Q: What is the target here, and which surface does the antibody use?
Target sequence: MKEIMRVKGLKPRGHYALALIHDGLIFISGQLSKDPETGENRPGSMKEETMRALNNVDLILRECGSSRDKVLKTTAFVGSQDDWAAVNQCYAEFFGDRHPARSIVPVGALNAGLKVEIEVIAAVE
Starting heavy-chain and light-chain variable domains: VH: EVKLQESGPSLVKPSQTLSLTCSVTGDSIRYGSWSWIRQFPGNRLEYMGFVYYAGDTHYNPSLKSRISITRDTSKNQYYLDLNSVTTEDTAVYYCANLDLDYWGQGTTVTVSS VL: DIELTQSPATLSVTPGNSVSISCRASQSLLLGEGMNYLFWYQQKSHESPRLLIKYATTLVSGIPSRFSGSGSGTDFTLSINSVETEDLAVYFCQQSLDDNFTFGGGTKLEIK

Folding the sequences together gives this model.
Amino acid sequence: MKEIMRVKGLKPRGHYALALIHDGLIFISGQLSKDPETGENRPGSMKEETMRALNNVDLILRECGSSRDKVLKTTAFVGSQDDWAAVNQCYAEFFGDRHPARSIVPVGALNAGLKVEIEVIAAVE
Amino acid sequence: EVKLQESGPSLVKPSQTLSLTCSVTGDSIRYGSWSWIRQFPGNRLEYMGFVYYAGDTHYNPSLKSRISITRDTSKNQYYLDLNSVTTEDTAVYYCANLDLDYWGQGTTVTVSS
Amino acid sequence: DIELTQSPATLSVTPGNSVSISCRASQSLLLGEGMNYLFWYQQKSHESPRLLIKYATTLVSGIPSRFSGSGSGTDFTLSINSVETEDLAVYFCQQSLDDNFTFGGGTKLEIK
């Protein structure tokens, strides 16, 4: 099992790995709307934050030798059920013809007041 | 059993370019960050720089005008070039991946006339 | 950028006694909720460094339990309980909070 603890400015801020690679699978810890170069939070609209979180997932996948084409399962944690449509639109843009297994889960407040957190399971290339 | 092995010249003349190769077996260099670290006489360790999968690099600011780190993923190797060396560049040079605790055994490079 | 100051530079100890090595960072190495990007290495003569402690407190698998790490923020300690003769080495702290990784100056542990 291999722990990934750094992708540019993206680093664990608690007792977790950024990603784990095991038996041909990649487990990516929940990503937020952060600047990938500095690790600083970047609040924005629901769509802006969802796309930044997805783009951070993409960056981590690339550093694991994988791609968005290999995503199997994703879970998006959001502040309200009302956010479903915005997240869904971002997923359509990001994944195109592919349809990963997905759950969108309403929760309370997310880390640092951000609007969405996305965790991912992917295959290694 | 991951192994990193430095190779290159043990003696380099001042003003020349020091070129080293790190050969990696047992793991792929296509992900993570792959570093060069040197150790001067007197034990001081200095991080030199790293390269990661996308080819982006980070270099120690003290070396940035003289250093280049590159890779060849098809050979599973990465490289150090240090330009314009002086006797102060005499050190043991390690290739390493600090996040995974991979270290080579080190290669001694002496810069001398 | 981030300076690491180790003390003492040299320790001399009789086997069976305990020692502590200090590492002080010029700025906090703490990120978020408890992640200190501080690492301890052991380097025996003619060998490459070997990781002992990761993230200030986590003992690496296979390292003897007489080694431990403590501290947070700017002040960190490596402790060796009941020193053994095989512990003769130089010990380094290292930070990777930023990409410009830095090492402490080292502490030479001598066994008497």

A: The target is a RidA family protein from Pyramidobacter, and the sequence shown may be one domain of it. RidA proteins are best known for clearing reactive enamine and imine intermediates. The site combines the target's N-terminal strand (Lys2 to Ile4), the loop residues Met5, Arg6 and Lys8, the loop from Lys11 to His15, and a patch around Arg62 to Gly65. It is rich in positive charge, with Glu3 and Glu63 as acidic exceptions. Structures and outcomes alike are computed from models; nothing here is measured. Antibody residues are numbered sequentially along each chain.

Q: The first candidate carries the light-chain change p.Tyr37Ile. What does Tyr37 do, and how does the candidate fare?

A: Light-chain Tyr37, in CDR-L1, lies against target Lys11, and its side chain hydrogen-bonds to the backbone of Pro12. The change is predicted to be strongly deleterious, so the starting design remains the current lead. The model gives no reliable placement for Ile37. Isoleucine lacks both the aromatic ring and the hydroxyl, and losing one or both probably hurts.

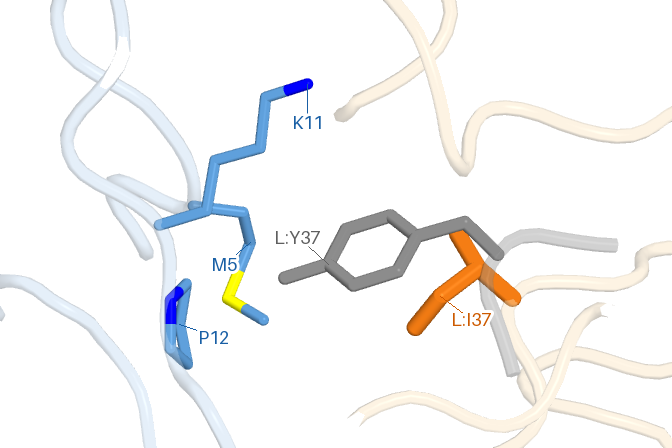
Light-chain p.Tyr37Ile near target Met5, Lys11 and Pro12, with the old side chain in gray, the new one in orange and target residues in blue. Each close-up shows one of several predicted models, with close polar atoms joined by dashes; a bond that most other predictions lack is treated as absent in the text.

Q: Next comes light-chain p.Ser96Gly, on the same lead. What is at stake?

A: Ser96, in CDR-L3, uses its backbone to hydrogen-bond target Arg6. Predicted affinity falls, and serine stays. The new pose is too uncertain to read. Glycine still has a backbone that could form this bond, so the contacts alone don't explain the loss; glycine's extra flexibility may contribute.

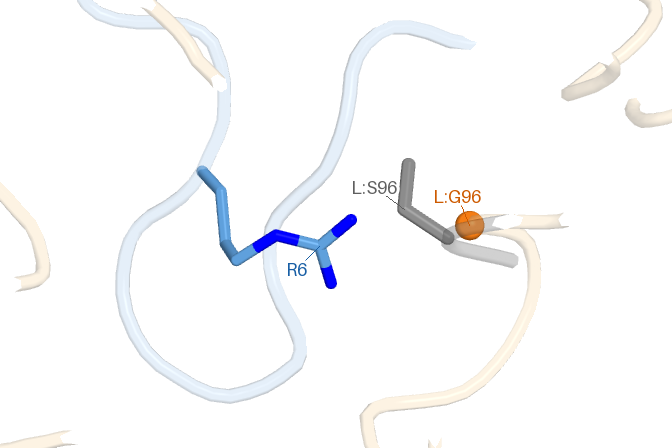
Light-chain p.Ser96Gly beside target Arg6.

Q: And heavy-chain p.Asp56Pro?

A: Asp56, in CDR-H2, forms a salt bridge with target Lys8. With proline there, the candidate underperforms the current lead in silico and is not kept. Its contacts can't be modelled with confidence, but proline has no charge to offer Lys8, which is a likely part of the cost.

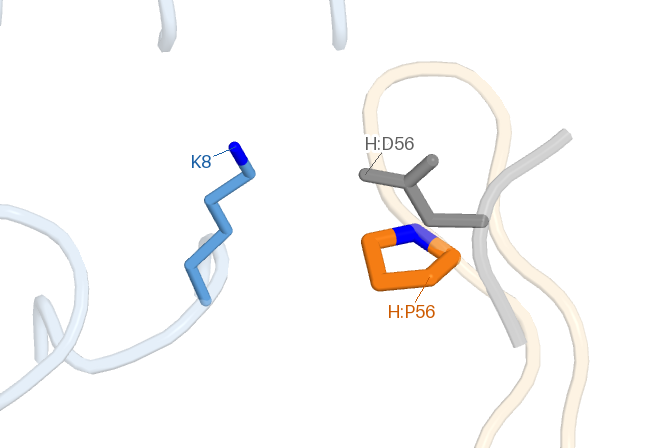
Heavy-chain p.Asp56Pro beside target Lys8.

Q: Now heavy-chain p.Tyr31Ser. What does the tyrosine touch?

A: Tyr31, in CDR-H1, rests on target Lys2, Ile21 and Cys64. The serine candidate outperforms the lead in silico and becomes the current lead. Ser31 hydrogen-bonds to Lys2 through its backbone, makes a further hydrogen bond to Lys2, and still meets Cys64. Nearby, heavy-chain Ser28 gains a backbone hydrogen bond to Lys2, while light-chain Met35 loses its contact with Pro12. A small polar residue probably suits the space beside Lys2.

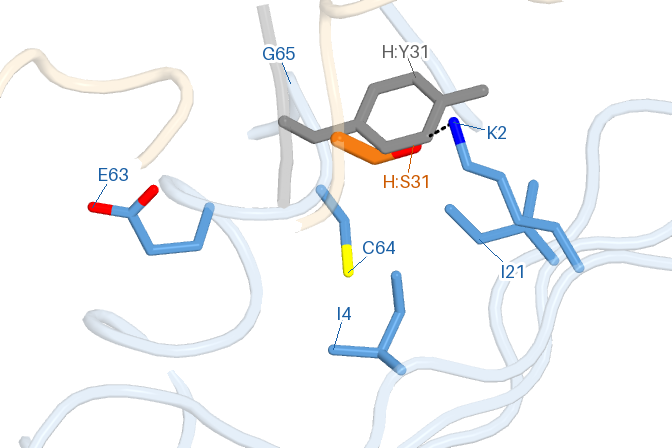
Heavy-chain p.Tyr31Ser near target Lys2, Ile4, Ile21, Glu63, Cys64 and Gly65.

Q: With Ser31 in place, the next candidate combines heavy-chain p.Asp56Asn + light-chain p.Leu31Asp + light-chain p.Tyr37Ala. What happens?

A: Asp56 pairs with target Lys8, though it also sits near the like-charged Glu63. Light-chain Leu31 lies against Arg13, and Tyr37 keeps its contacts with Lys11 and Pro12. The set is predicted to be strongly deleterious and is dropped. None of the three new residues has a dependable pose. The set removes a charge and an aromatic ring together, so the blame can't be divided.

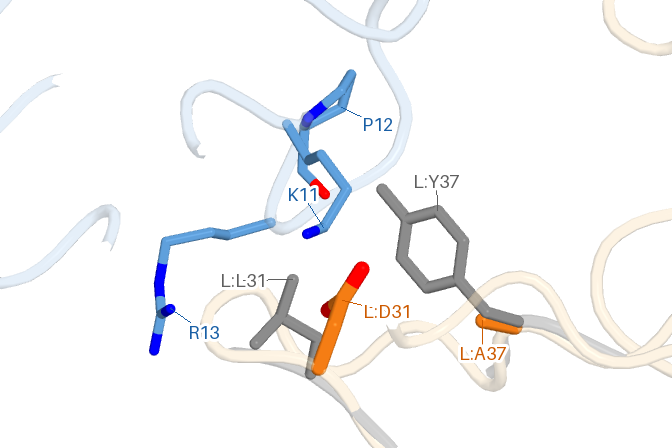
Light-chain p.Leu31Asp and p.Tyr37Ala laid onto the earlier design's pose, near target Lys11, Pro12 and Arg13.

Q: What about heavy-chain p.Ala54Val alone?

A: Ala54, in CDR-H2, gives a backbone hydrogen bond to target Glu63. The change is predicted to be neutral, and the lead keeps alanine. Val54 loses that bond but lies against Arg62, and light-chain Met35 regains Pro12. The new nonpolar contact may offset the lost bond.

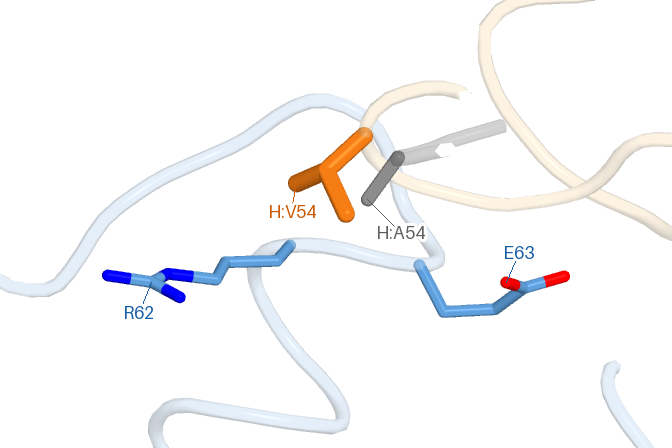
Heavy-chain p.Ala54Val near target Arg62 and Glu63.

Q: Then heavy-chain p.Tyr52Arg + heavy-chain p.Asp56Leu + light-chain p.Tyr55Asn?

A: Tyr52, in CDR-H2, covers target Arg6, Val7, Lys8 and Glu63, and its side chain hydrogen-bonds to the backbone of Lys8. Asp56 pairs with Lys8, and light-chain Tyr55 rests on Met5. Predicted affinity falls sharply, and the lead stands. Arg52 does form a salt bridge with Glu63, but Leu56 and Asn55 hold no lasting contact. One new charge pair apparently can't make up for what the set gives away.

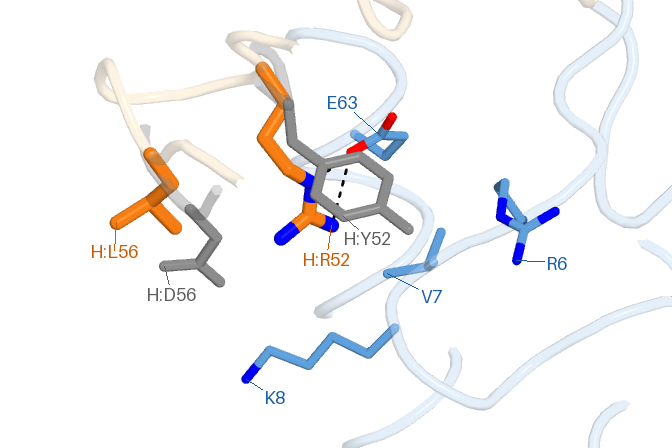
Heavy-chain p.Tyr52Arg and p.Asp56Leu near target Arg6, Val7, Lys8 and Glu63.

Q: Another triple: heavy-chain p.Ser31Arg + heavy-chain p.Asp56Ser + light-chain p.Ser96Gly. How does it do?

A: Ser31 hydrogen-bonds to target Lys2 and touches Cys64, Asp56 pairs with Lys8, and light-chain Ser96 reaches Arg6 through its backbone. The candidate underperforms by a wide margin in silico and is set aside. The predicted poses are unreliable at all three positions. Placing arginine near Lys2 risks repulsion between like charges, but the other two changes could matter as much.

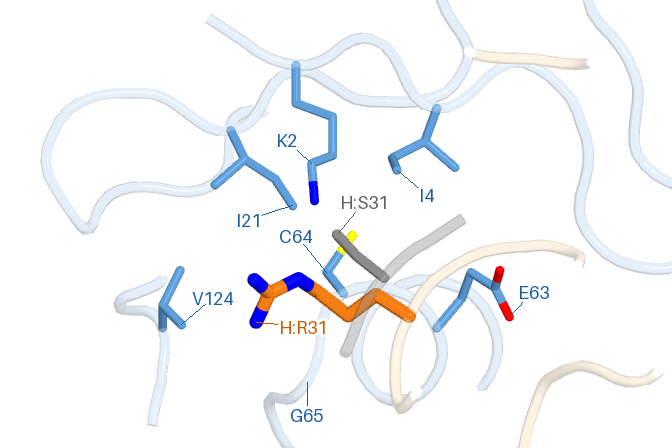
Heavy-chain p.Ser31Arg near target Lys2, Ile4, Ile21, Glu63, Cys64, Gly65 and Val124.

Q: And heavy-chain p.Tyr53Lys + light-chain p.Glu33Met + light-chain p.Tyr55Leu?

A: Heavy-chain Tyr53 makes a backbone hydrogen bond to target Glu63 and lies on Gly65. Light-chain Glu33 bonds backbone to backbone with Arg13, and Tyr55 rests on Met5. The combination is predicted to be highly deleterious, so none of it is kept. No trustworthy contacts emerge for the replacements. Two aromatic rings disappear at once, a plausible cost that this candidate can't isolate.

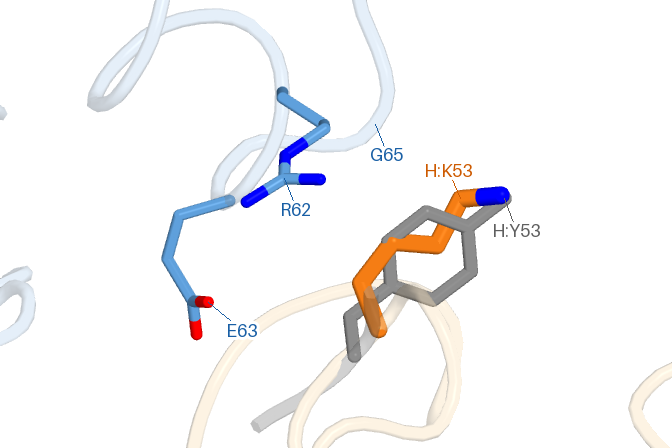
Heavy-chain p.Tyr53Lys near target Arg62, Glu63 and Gly65.

Q: Heavy-chain p.Ser33Gly comes next. Does Ser33 touch the target at all?

A: Not in any lasting way, although it sits in CDR-H1. Even so, the change is predicted to be beneficial, and Gly33 joins Ser31 in the current lead. Gly33 makes no lasting contact either. Around it, heavy-chain Leu98 now reaches Arg6, while Arg30 loses a backbone bond to Gly65, Tyr52 leaves Arg6 and Leu100 leaves Lys2. These contacts don't explain the gain; a small shift in the loop is possible.

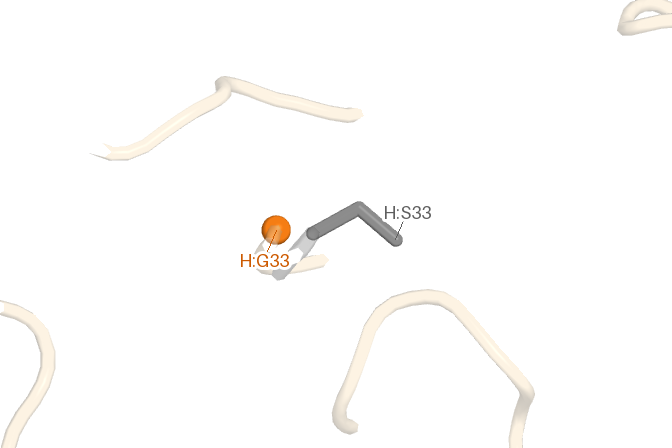
Heavy-chain p.Ser33Gly, with no target residue close enough to be drawn.

Q: On that lead, what does heavy-chain p.Tyr53His do?

A: Tyr53 still offers its backbone hydrogen bond to target Glu63 and its contact with Gly65. Swapping in histidine leaves predicted affinity about level, and the lead keeps tyrosine. His53 stays against Gly65 but loses the Glu63 bond; Ala54's bond to Glu63 and the Asp56 to Lys8 salt bridge also vanish from the model. Histidine keeps an aromatic ring, which may be why it is tolerated.

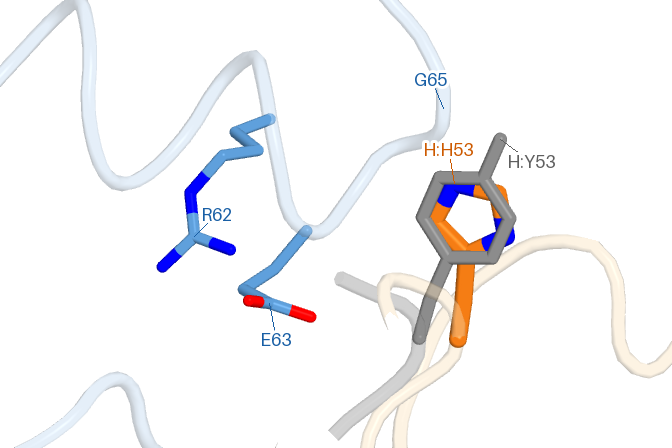
Heavy-chain p.Tyr53His near target Arg62, Glu63 and Gly65.

Q: Does heavy-chain p.Asp27Gln test the charge facing Lys2?

A: It does. Asp27, in CDR-H1, both touches target Lys2 and forms a salt bridge with it. The candidate is predicted to be neutral and is not carried forward. Gln27 keeps the contact without the charge pairing, and the Asp56 to Lys8 salt bridge is also missing. The contact that remains may be enough here.

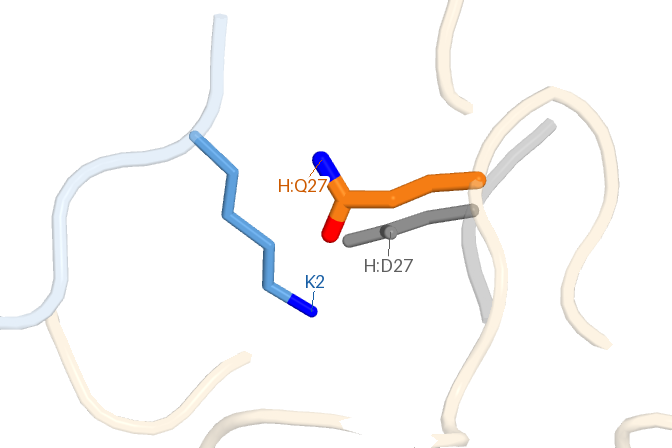
Heavy-chain p.Asp27Gln beside target Lys2.

Q: Next, heavy-chain p.Asp56Ser + heavy-chain p.Leu98Phe + light-chain p.Ser96Tyr?

A: Asp56 pairs with target Lys8, while heavy-chain Leu98, in CDR-H3, and the backbone of light-chain Ser96 both engage Arg6. Predicted affinity drops steeply, and the lead is unchanged. Phe98 and Tyr96 preserve their Arg6 contacts, but Ser56 has only a faint contact with Glu63. Heavy-chain Tyr52 also loses its hydrogen bond to the Lys8 backbone, and light-chain Tyr37 leaves Lys11. The missing negative charge is one likely factor among several.

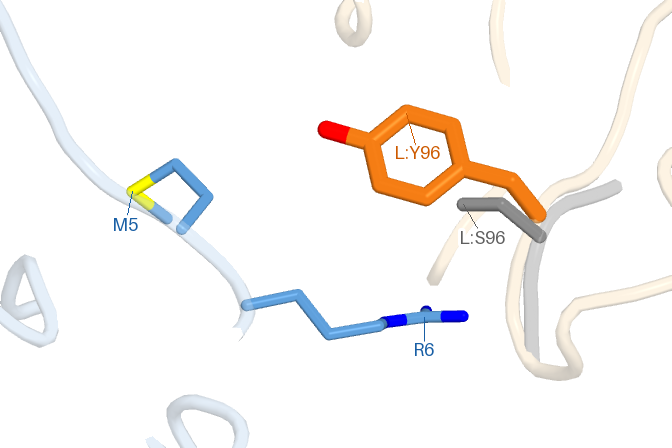
Light-chain p.Ser96Tyr near target Met5 and Arg6.

Q: What if heavy-chain p.Ser31Tyr restores the original residue, together with light-chain p.Ser96Ile + light-chain p.Leu97Phe?

A: Ser31 bonds to target Lys2 and meets Cys64; the backbones of light-chain Ser96 and Leu97 bond to Arg6 and Lys11. The trio is predicted to be severely deleterious and is rejected. Yet Tyr31 spreads over Lys2, Cys64, Gly65 and Val124, and all three residues keep their backbone bonds. Elsewhere, Asp27 loses its contact with Lys2 and Ala54 its bond to Glu63. More surface contact evidently doesn't guarantee a better prediction, and the source of the loss stays unresolved.

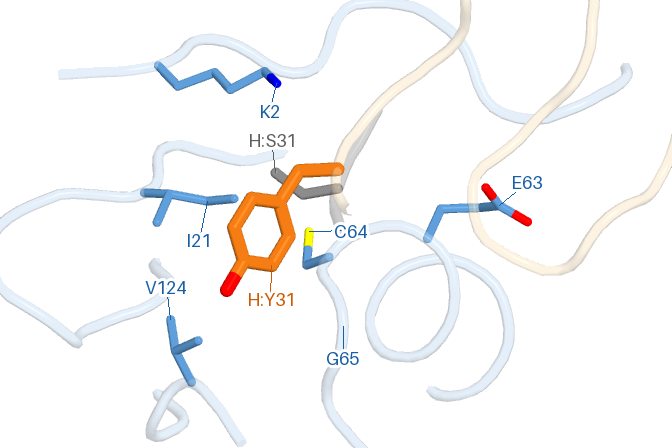
Heavy-chain p.Ser31Tyr near target Lys2, Ile21, Glu63, Cys64, Gly65 and Val124.

Q: And heavy-chain p.Ser31Asp + heavy-chain p.Asp99Glu + light-chain p.Phe101Tyr?

A: Ser31 has the same contacts with target Lys2 and Cys64, heavy-chain Asp99 lies against Met5, and light-chain Phe101 lies against Arg6. This candidate falls far behind the lead in silico, and Ser31 stays. Asp31 gains a salt bridge with Lys2, and Glu99 and Tyr101 hold their old contacts; only Ser28's bond to Lys2 disappears. The contacts don't account for so large a drop.

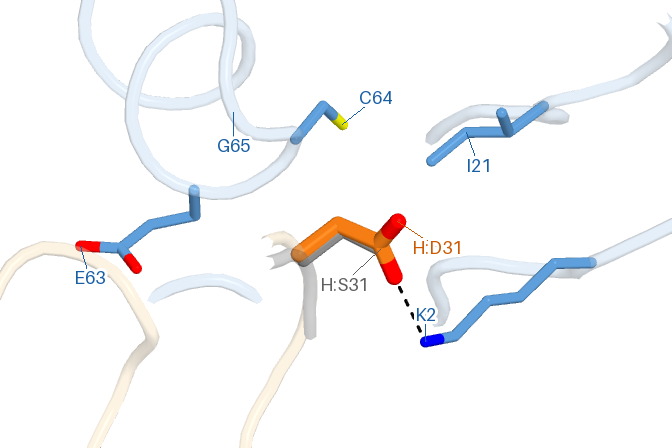
Heavy-chain p.Ser31Asp near target Lys2, Ile21, Glu63, Cys64 and Gly65.

Q: Now three heavy-chain changes: p.Ile29Val + p.Tyr52Leu + p.Leu98Val. What do the old residues contribute?

A: Ile29 has no lasting target contact. Tyr52 covers target Val7 and Glu63 and hydrogen-bonds to the Lys8 backbone, and Leu98 lies against Arg6. Together the changes are predicted to be beneficial, and all three enter the current lead. Leu52 and Val98 touch the target only lightly, but Gly32 gains a backbone bond to Glu63, Phe50 reaches Arg6 and Tyr53 meets Glu63. Smaller side chains may let neighbors come closer, though no single change can claim the gain.

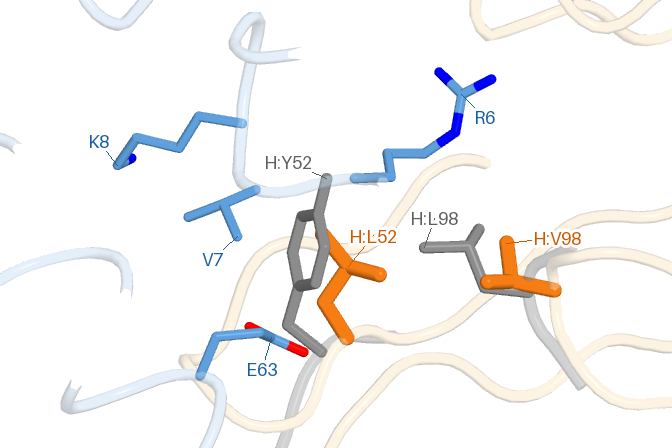
Heavy-chain p.Tyr52Leu and p.Leu98Val near target Arg6, Val7, Lys8 and Glu63.

Q: Last, light-chain p.Tyr37Phe. What does removing only the hydroxyl do?

A: Tyr37 still lies against target Lys11 and hydrogen-bonds to the Pro12 backbone. The change is predicted to be neutral, so tyrosine remains. Phe37 keeps the Lys11 contact and loses the hydrogen bond. Since isoleucine here is strongly deleterious in the predictions, the ring probably matters more than the hydroxyl.

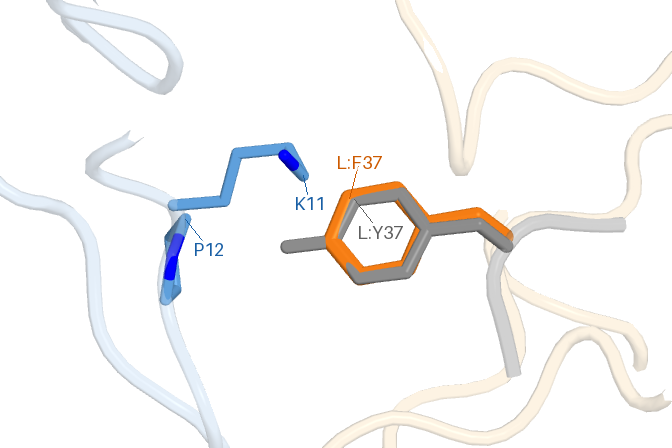
Light-chain p.Tyr37Phe near target Lys11 and Pro12.

Q: Which design finishes as the overall best?

A: It is the lead carrying heavy-chain p.Ile29Val + p.Tyr31Ser + p.Ser33Gly + p.Tyr52Leu + p.Leu98Val, with the light-chain unchanged. Its predicted affinity is far above the starting design's.
Final heavy-chain and light-chain variable domains: VH: EVKLQESGPSLVKPSQTLSLTCSVTGDSVRSGGWSWIRQFPGNRLEYMGFVLYAGDTHYNPSLKSRISITRDTSKNQYYLDLNSVTTEDTAVYYCANVDLDYWGQGTTVTVSS VL: DIELTQSPATLSVTPGNSVSISCRASQSLLLGEGMNYLFWYQQKSHESPRLLIKYATTLVSGIPSRFSGSGSGTDFTLSINSVETEDLAVYFCQQSLDDNFTFGGGTKLEIK

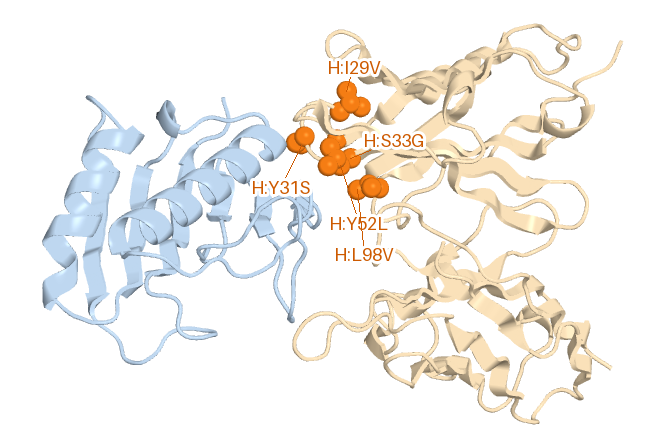
The whole final complex, with the target in pale blue, the binder in pale orange and the side chains that differ from the start as orange spheres.

Q: What, then, does this target want from a binder?

A: The predictions favor an aromatic residue at light-chain 37, against target Lys11: tyrosine and phenylalanine score alike, isoleucine fares far worse, and alanine appears only in a failing set. They favor serine at light-chain 96, since glycine alone is worse and bulkier residues appear only in losing combinations.

At heavy-chain 31, beside Lys2, small and polar serine is favored over tyrosine. Arginine and aspartate there appear only in losing sets, so their own effects remain open. Aspartate at heavy-chain 56, facing Lys8, is worth keeping: proline alone is worse, and every set that replaces the aspartate loses. Acidic residues suit this basic surface in general, but the charge at heavy-chain 27 looks dispensable.

Heavy-chain 53 tolerates histidine for tyrosine, and 54 tolerates valine for alanine. Glycine at 33 helps without touching the target, and the lighter trio at 29, 52 and 98 helps as a group. What to avoid is losing the ring at light-chain 37 or the charge at heavy-chain 56, and assuming that an added contact or salt bridge must raise predicted affinity.